Designing a minibinder for an HU family protein

The target is an HU family DNA-binding protein from Bacteroidales.

Target sequence: MQVVIMPLRETTMKHKDLVAVLSEKTGMKAQQIESMIDDTVATMAKVLEGNDTIMISGFGSFDLRKKDGRISYNPTTKQRIMTAPKLVCGFKPSDILKDSIQKDYNE

Starting binder: SNLEILAFIHYVGALLFFLKVAKEQDEEDKEETKEAIRLMLRYLKQYAKKQENEDFEEVYEIVKEYADEVIEELD

In silico complex, binder last:
């Protein structure tokens, strides 16, 4: 089972807006910023397809969770219904992130 | 600093990646997925504020708009 991580086209307009703002404000070339974002997304997809966990320091971790396939029966239609096994991406915030959020509430 | 800019870009990339995956979640995982998106948005906002960087805050607003659209699609 492979994770479908391909469709970046739907965010193309917002992705370009993000790159342009970052380029203008940082002085970095838009192509460099775009390459960094694309590399991040591609690396995450590759690591998760290998059933590894991604840890981003200070931010959190991403992992794939396998959802088991199942077979159920619809007595009304008299048909077997199959739900295929699939992979779901989860996020777990770091302790640093959790502490940072709590500090904001208290300040 | 150069490290703060690189970190921010990586956080944005990670959120964009998760938004793509989020559209494929089952009904039973939708609420957990929406909460994860909200947590990541809060982190980006806090990071931008901590850096006292109005440019990061502007980027955050753009990312938030897209993330809210994904959350609405999960409803």
């Amino acid at each position: 089972m492979q994770v479908v991580i391909m469709p970046l086209r739907e965010t193309t307009m917002k992705h370009k807006d993000l790159v342009a703002v970052l380029s203008e404000k940082t002085g970095m070339k838009a192509q460099q910023i775009e390459s960094m974002i694309d590399d991040t997304v591609a690396t995450m997809a590759k690591v998760l397809e290998g059933n590894d966990t991604i840890m981003i320091s200070g931010f959190g971790s991403f992992d794939l969770r396998k959802k088991d396939g199942r077979i159920s029966y619809n007595p009304t239609t008299k048909q077997r219904i199959m739900t295929a096994p699939k992979l779901v991406c989860g996020f777990k915030p770091s302790d640093i992130l959790k502490d940072s959020i709590q500090k904001d509430y208290n300040e | 600093s150069n490290l703060e800019i690189l970190a921010f870009i990586h956080y944005v990339g990670a959120l964009l990646f998760f938004l793509k995956v989020a559209k494929e979640q089952d009904e039973e995982d939708k609420e957990e997925t929406k909460e994860a998106i909200r947590l990541m948005l809060r982190y980006l906002k806090q990071y931008a504020k901590k850096q006292e960087n109005e440019d990061f805050e502007e980027v955050y607003e753009i990312v938030k708009e897209y993330a809210d659209e994904v959350i609405e699609e999960l409803d």

Nothing here has been measured: every structure and every outcome is a computed prediction.

We begin with Q25L, D29N, L39R and E69D. In the starting binder, our template, Q25 hydrogen-bonds to the backbone of target C89, L39 rests on target P93, and D29 and E69 form salt bridges with target K67 and K14. Provided these replacements are present, the binder's hold is predicted to loosen. The mutant has no reliable placement on the target. Losing a hydrogen-bonding side chain and a negative charge could both matter, but we cannot separate the causes.

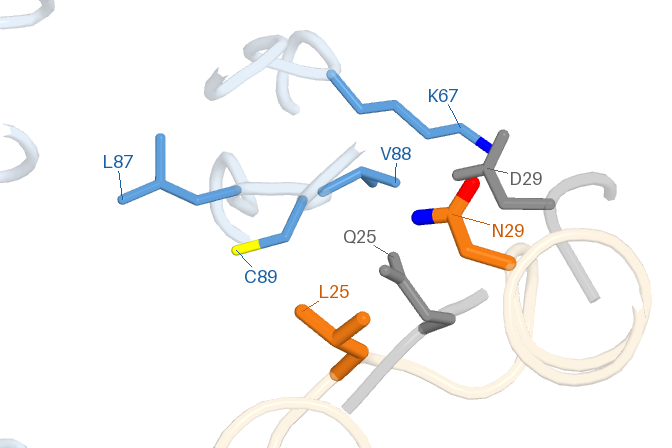
D29N and Q25L near target K67 and C89, with old side chains gray, new ones orange and target residues blue. These views use one predicted model apiece and draw its polar contacts as dashes; the text counts only contacts that most of the models share.

Next come H10I, Y43P, Q46E and I62A. On the target, the binder's H10 touches T40, Y43 covers G58, F59 and L97, Q46 hydrogen-bonds to S100 and D104, and I62 meets L18 and V21. Introducing these replacements lowers the predicted affinity, and the binding geometry becomes uncertain. Proline inside a helix is a natural suspect, though so is a glutamate beside the target's acidic D104.

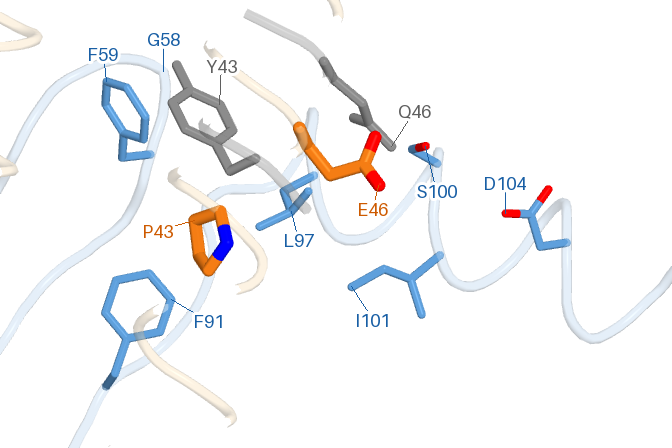
Y43P and Q46E with target F59, L97, S100 and D104.

Now take E65D, at a third-helix position with no consistent target contact. Carrying it, the binder forms a modelled interaction that roughly matches the template's. The aspartate only grazes target K14, and shortening a peripheral side chain while preserving its charge probably changes little. We keep the template.

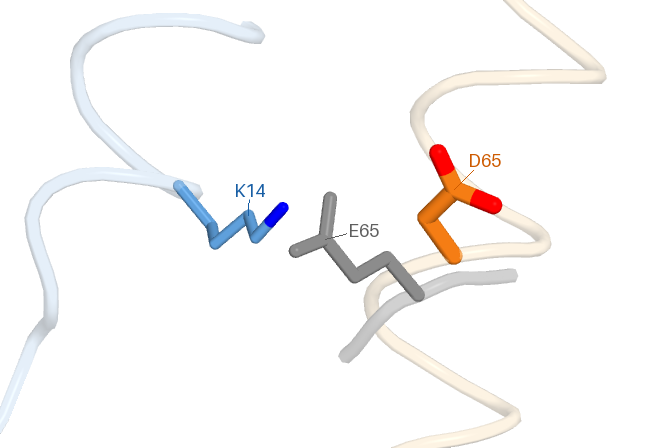
E65D beside target K14.

With Q46L we return to the glutamine that hydrogen-bonds to target S100 and D104. The predicted complex appears about as stable as the template's. Leucine gives up those bonds and lies against target I101 and D104, so packing may compensate, or the bonds may be worth little. We stay with glutamine.

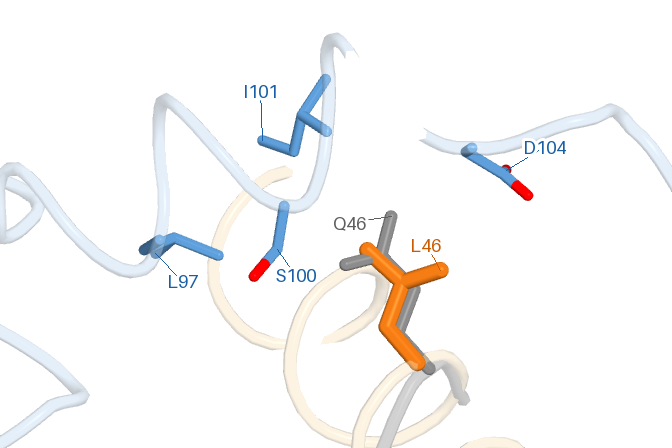
Q46L with target S100, I101 and D104.

Consider G13A with V21Q, both in the binder's first helix. G13 only brushes target I37, T40 and V41, while the binder's V21 contacts target C89. Assessed computationally, this mutant outperforms the template and takes its place. Alanine settles against target I37 and T40, and glutamine keeps the C89 contact while hydrogen-bonding to the backbone of target V4. A methyl group plausibly fills a small gap and steadies the helix, but either replacement could be responsible.

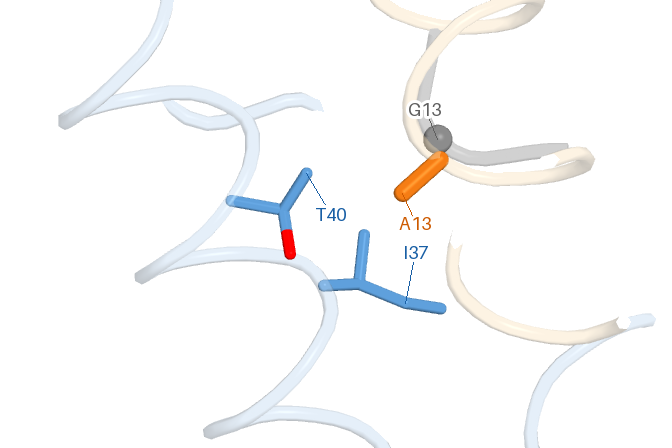
G13A with target I37 and T40.

Our next pair is F17W and E58K. The binder's F17 sits among target V3, V41, M44, A45 and L48, and E58 touches target V21 and forms a salt bridge with target K25. With both replacements present, the hold is expected to loosen sharply, and no dependable pose emerges. Tryptophan may be too bulky for that hydrophobic pocket, and the new lysine may repel K25.

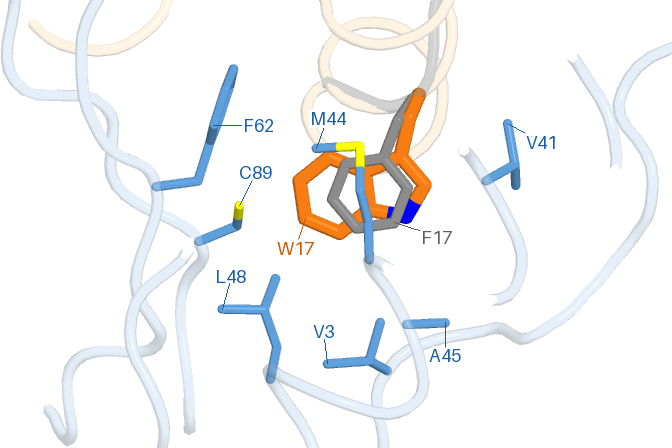
F17W among target V3, V41, M44, A45 and L48.

M40Q comes with E58R, again changing the partner of target K25. The binder's M40 lies against the target's aromatic F59, F62 and F91. Introducing this pair greatly lowers the predicted affinity and leaves the binder without a convincing position. A polar amide is probably a poor match for those rings, although the charge reversal could also contribute.

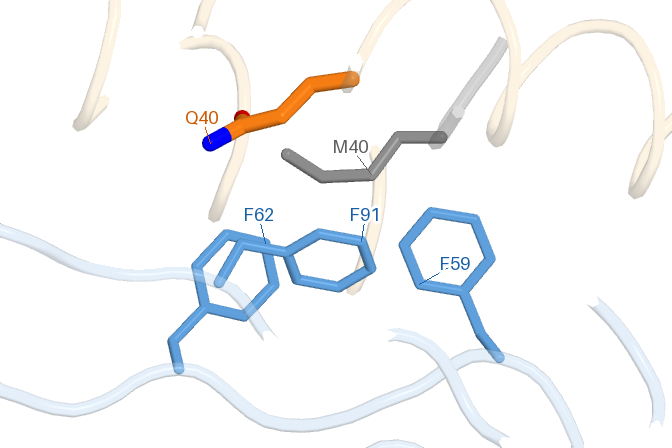
M40Q facing target F59, F62 and F91.

Y11W changes only the binder tyrosine that touches target I56 and F59. Carrying it, the binder is predicted to interact more weakly than the template does. Tryptophan keeps I56 but loses F59, and the binder's Y43 loses touch with target G58. The larger ring apparently fits this surface less well, so tyrosine stays.

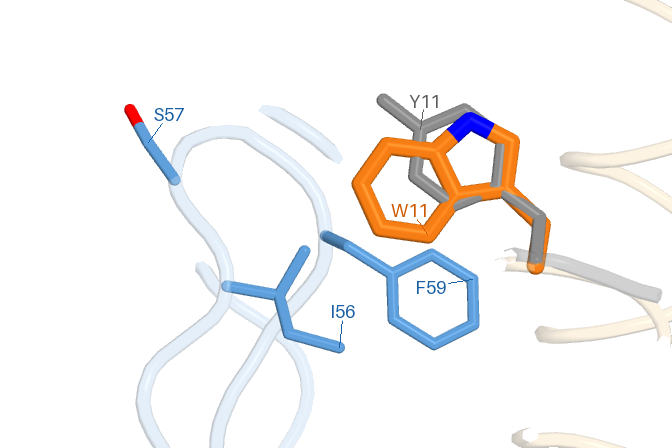
Y11W with target I56, S57 and F59.

Now we combine F17N, K20F, D26N and E69K. The binder's F17 fills its hydrophobic pocket, K20 touches target L8, and D26 and E69 pair with target K86 and K14. The modelled complex appears far less stable than the template's, and its arrangement is unresolved. A small polar residue in the pocket and the removal of acidic partners for target lysines are both plausible causes.

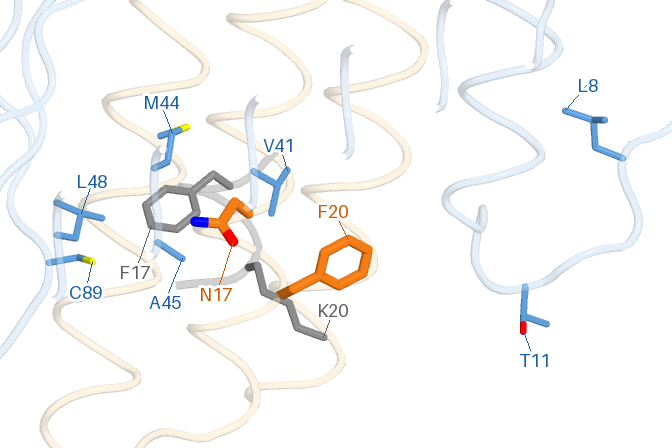
F17N and K20F with target L8, T11, V41, M44 and L48.

E58S, on its own, replaces the binder glutamate that meets target V21 and K25. In the predictions, this mutant performs about like the template, which we retain. Serine makes no lasting target contact, so the salt bridge seems dispensable. The earlier E58K and E58R mutants therefore probably suffered from the added positive charge or from their accompanying replacements.

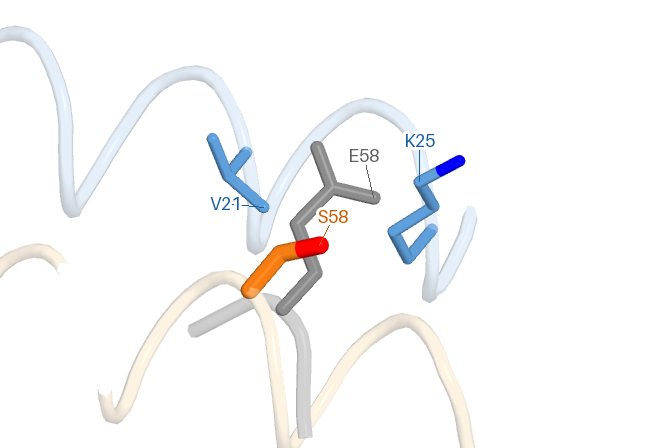
E58S near target V21 and K25.

Back in the first helix, L16Y replaces a leucine touching target L8 and L18. Provided tyrosine is present, the hold is predicted to tighten. The ring contacts target H15, L18, I37 and V41, while the binder's V59 and V63 lose contact with L18. There seems to be room here for a larger side chain that spans more hydrophobic surface. This mutant becomes the template.

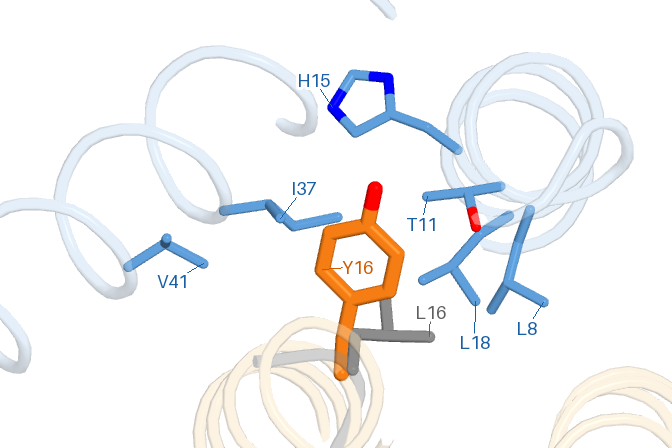
L16Y with target H15, L18, I37 and V41.

Next we have F17L, E24D, E28F and L39I. On the target, the binder's F17 contacts V41, M44, A45 and L48, E24 skims K86, E28 pairs with R70, and L39 touches P93 and I101. Introducing the set lowers the predicted affinity substantially. The binder shifts: L17 no longer reaches target L48, D24 has no regular partner, I39 moves to target F91, and F28 finds target L64, L87 and C89. The salt bridge from binder D26 to target K86 also goes. An underfilled pocket may contribute, but the movement makes individual effects hard to read.

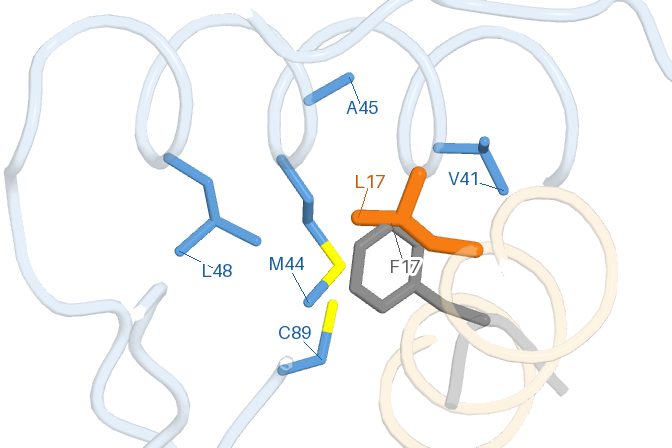
F17L with target V41, M44, A45 and L48.

Now consider R42L and D55Y. The binder's R42 touches target I101 and forms a salt bridge with target D104, while D55 lies against target K25. Carrying both replacements, the binder forms a weaker predicted interaction than the template. The new residues still touch I101 and K25, but the salt bridge is gone. Charge complementarity may matter at these sites, though neither replacement is tested alone.

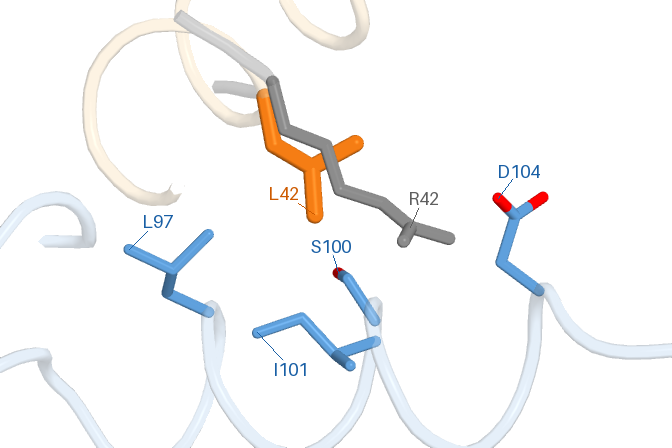
R42L with target I101 and D104.

Here are L6D, A13K, E28N and Y43F. On the target, the binder's L6 touches M36, A13 meets I37 and T40, E28 pairs with R70, and Y43 covers G58, F59 and L97. The computed complex appears much less stable than the template's, with no trustworthy pose. Aspartate against a methionine and a long, charged lysine in alanine's small space are the likeliest problems.

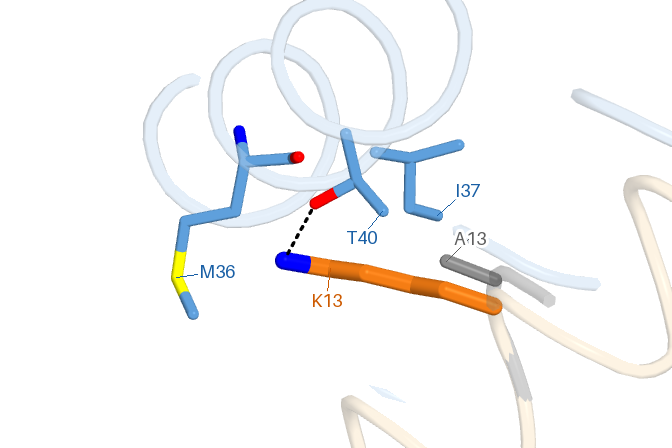
A13K with target M36, I37 and T40.

L39Y alone changes the second-helix leucine that contacts target P93 and I101. Assessed by prediction, the mutant outperforms the template, and we carry it forward. Tyrosine keeps those contacts and extends to target L97 and K98, while the binder's Q21 gains a hydrogen bond to the backbone of target C89. A broad ring probably covers this patch more fully than leucine can.

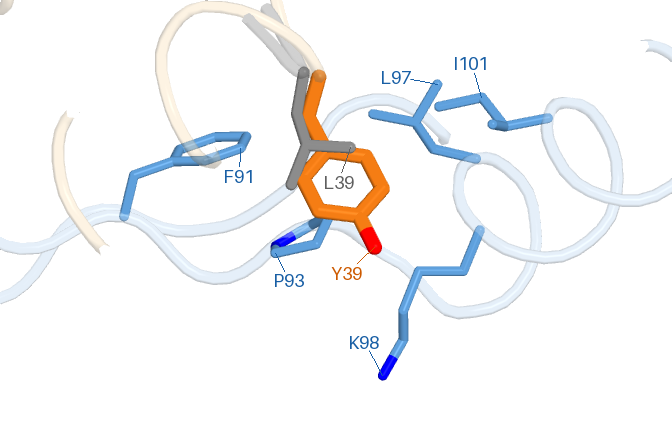
L39Y with target P93, L97, K98 and I101.

We turn to K20E, Y43F, K45R and N53D. The binder's K20 now hardly reaches target V41, Y43 lies on target G58, F59 and L97, and neither K45 nor N53 has a regular partner. With these replacements, the hold is expected to tighten, giving us a new template. E20 touches target M6, F43 keeps target F59 and L97, and D53 forms a salt bridge with target K25, while R45 makes no steady contact. The added charge pair may help, though we cannot assign the gain. Y43F is evidently tolerated here, which suggests that the earlier mutant containing it suffered from its other replacements.

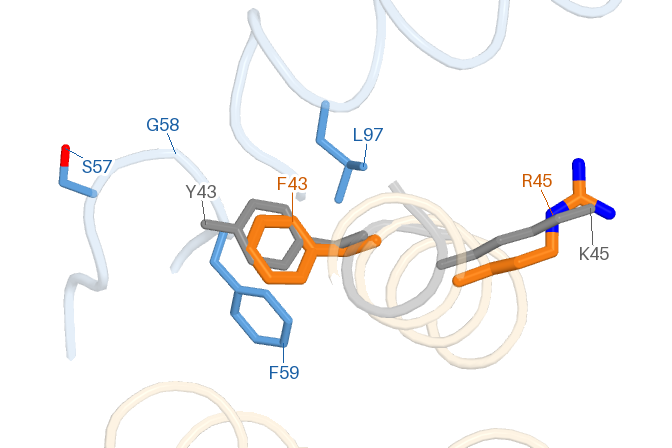
Y43F and K45R, with target G58, F59 and L97.

That mutant is the best design overall, carrying G13A, L16Y, K20E, V21Q, L39Y, Y43F, K45R and N53D. It is predicted to bind far better than the starting binder, with a confidently modelled interface.

Final binder: SNLEILAFIHYVAALYFFLEQAKEQDEEDKEETKEAIRYMLRFLRQYAKKQEDEDFEEVYEIVKEYADEVIEELD

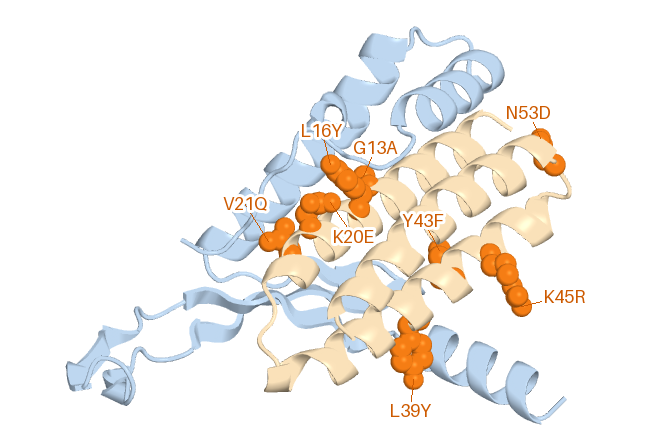
The whole final complex, with the target pale blue, the binder pale orange and side chains that differ from the start as orange spheres.

So what does this target want? The predictions favor a hydrophobic core with carefully sized side chains. In the first helix, that means binder F17 in the pocket around target V41, M44 and L48, a small alanine at 13, and tyrosine rather than tryptophan at 11. In the second, binder M40 and F43 cover the aromatic surface around target F59. The clearest individual gains come from tyrosine at binder positions 16 and 39. Y39 spans target P93 to I101, and Y16 ends up among target M6, L8, T11, M13 and V41, hydrogen-bonding to the M6 backbone.

Around that core, the favored design uses glutamines at 21 and 25 to bond to the target backbone, acidic D26, D29 and D53 to meet target lysines, and R42 to meet target D104. Binder positions 46, 58 and 65 tolerate some change. The predictions argue against replacing F17, putting polar or charged groups at 6, 13 or 40, placing proline in a helix, or setting positive charges opposite target lysines, although each of those warnings comes from mutants with several replacements.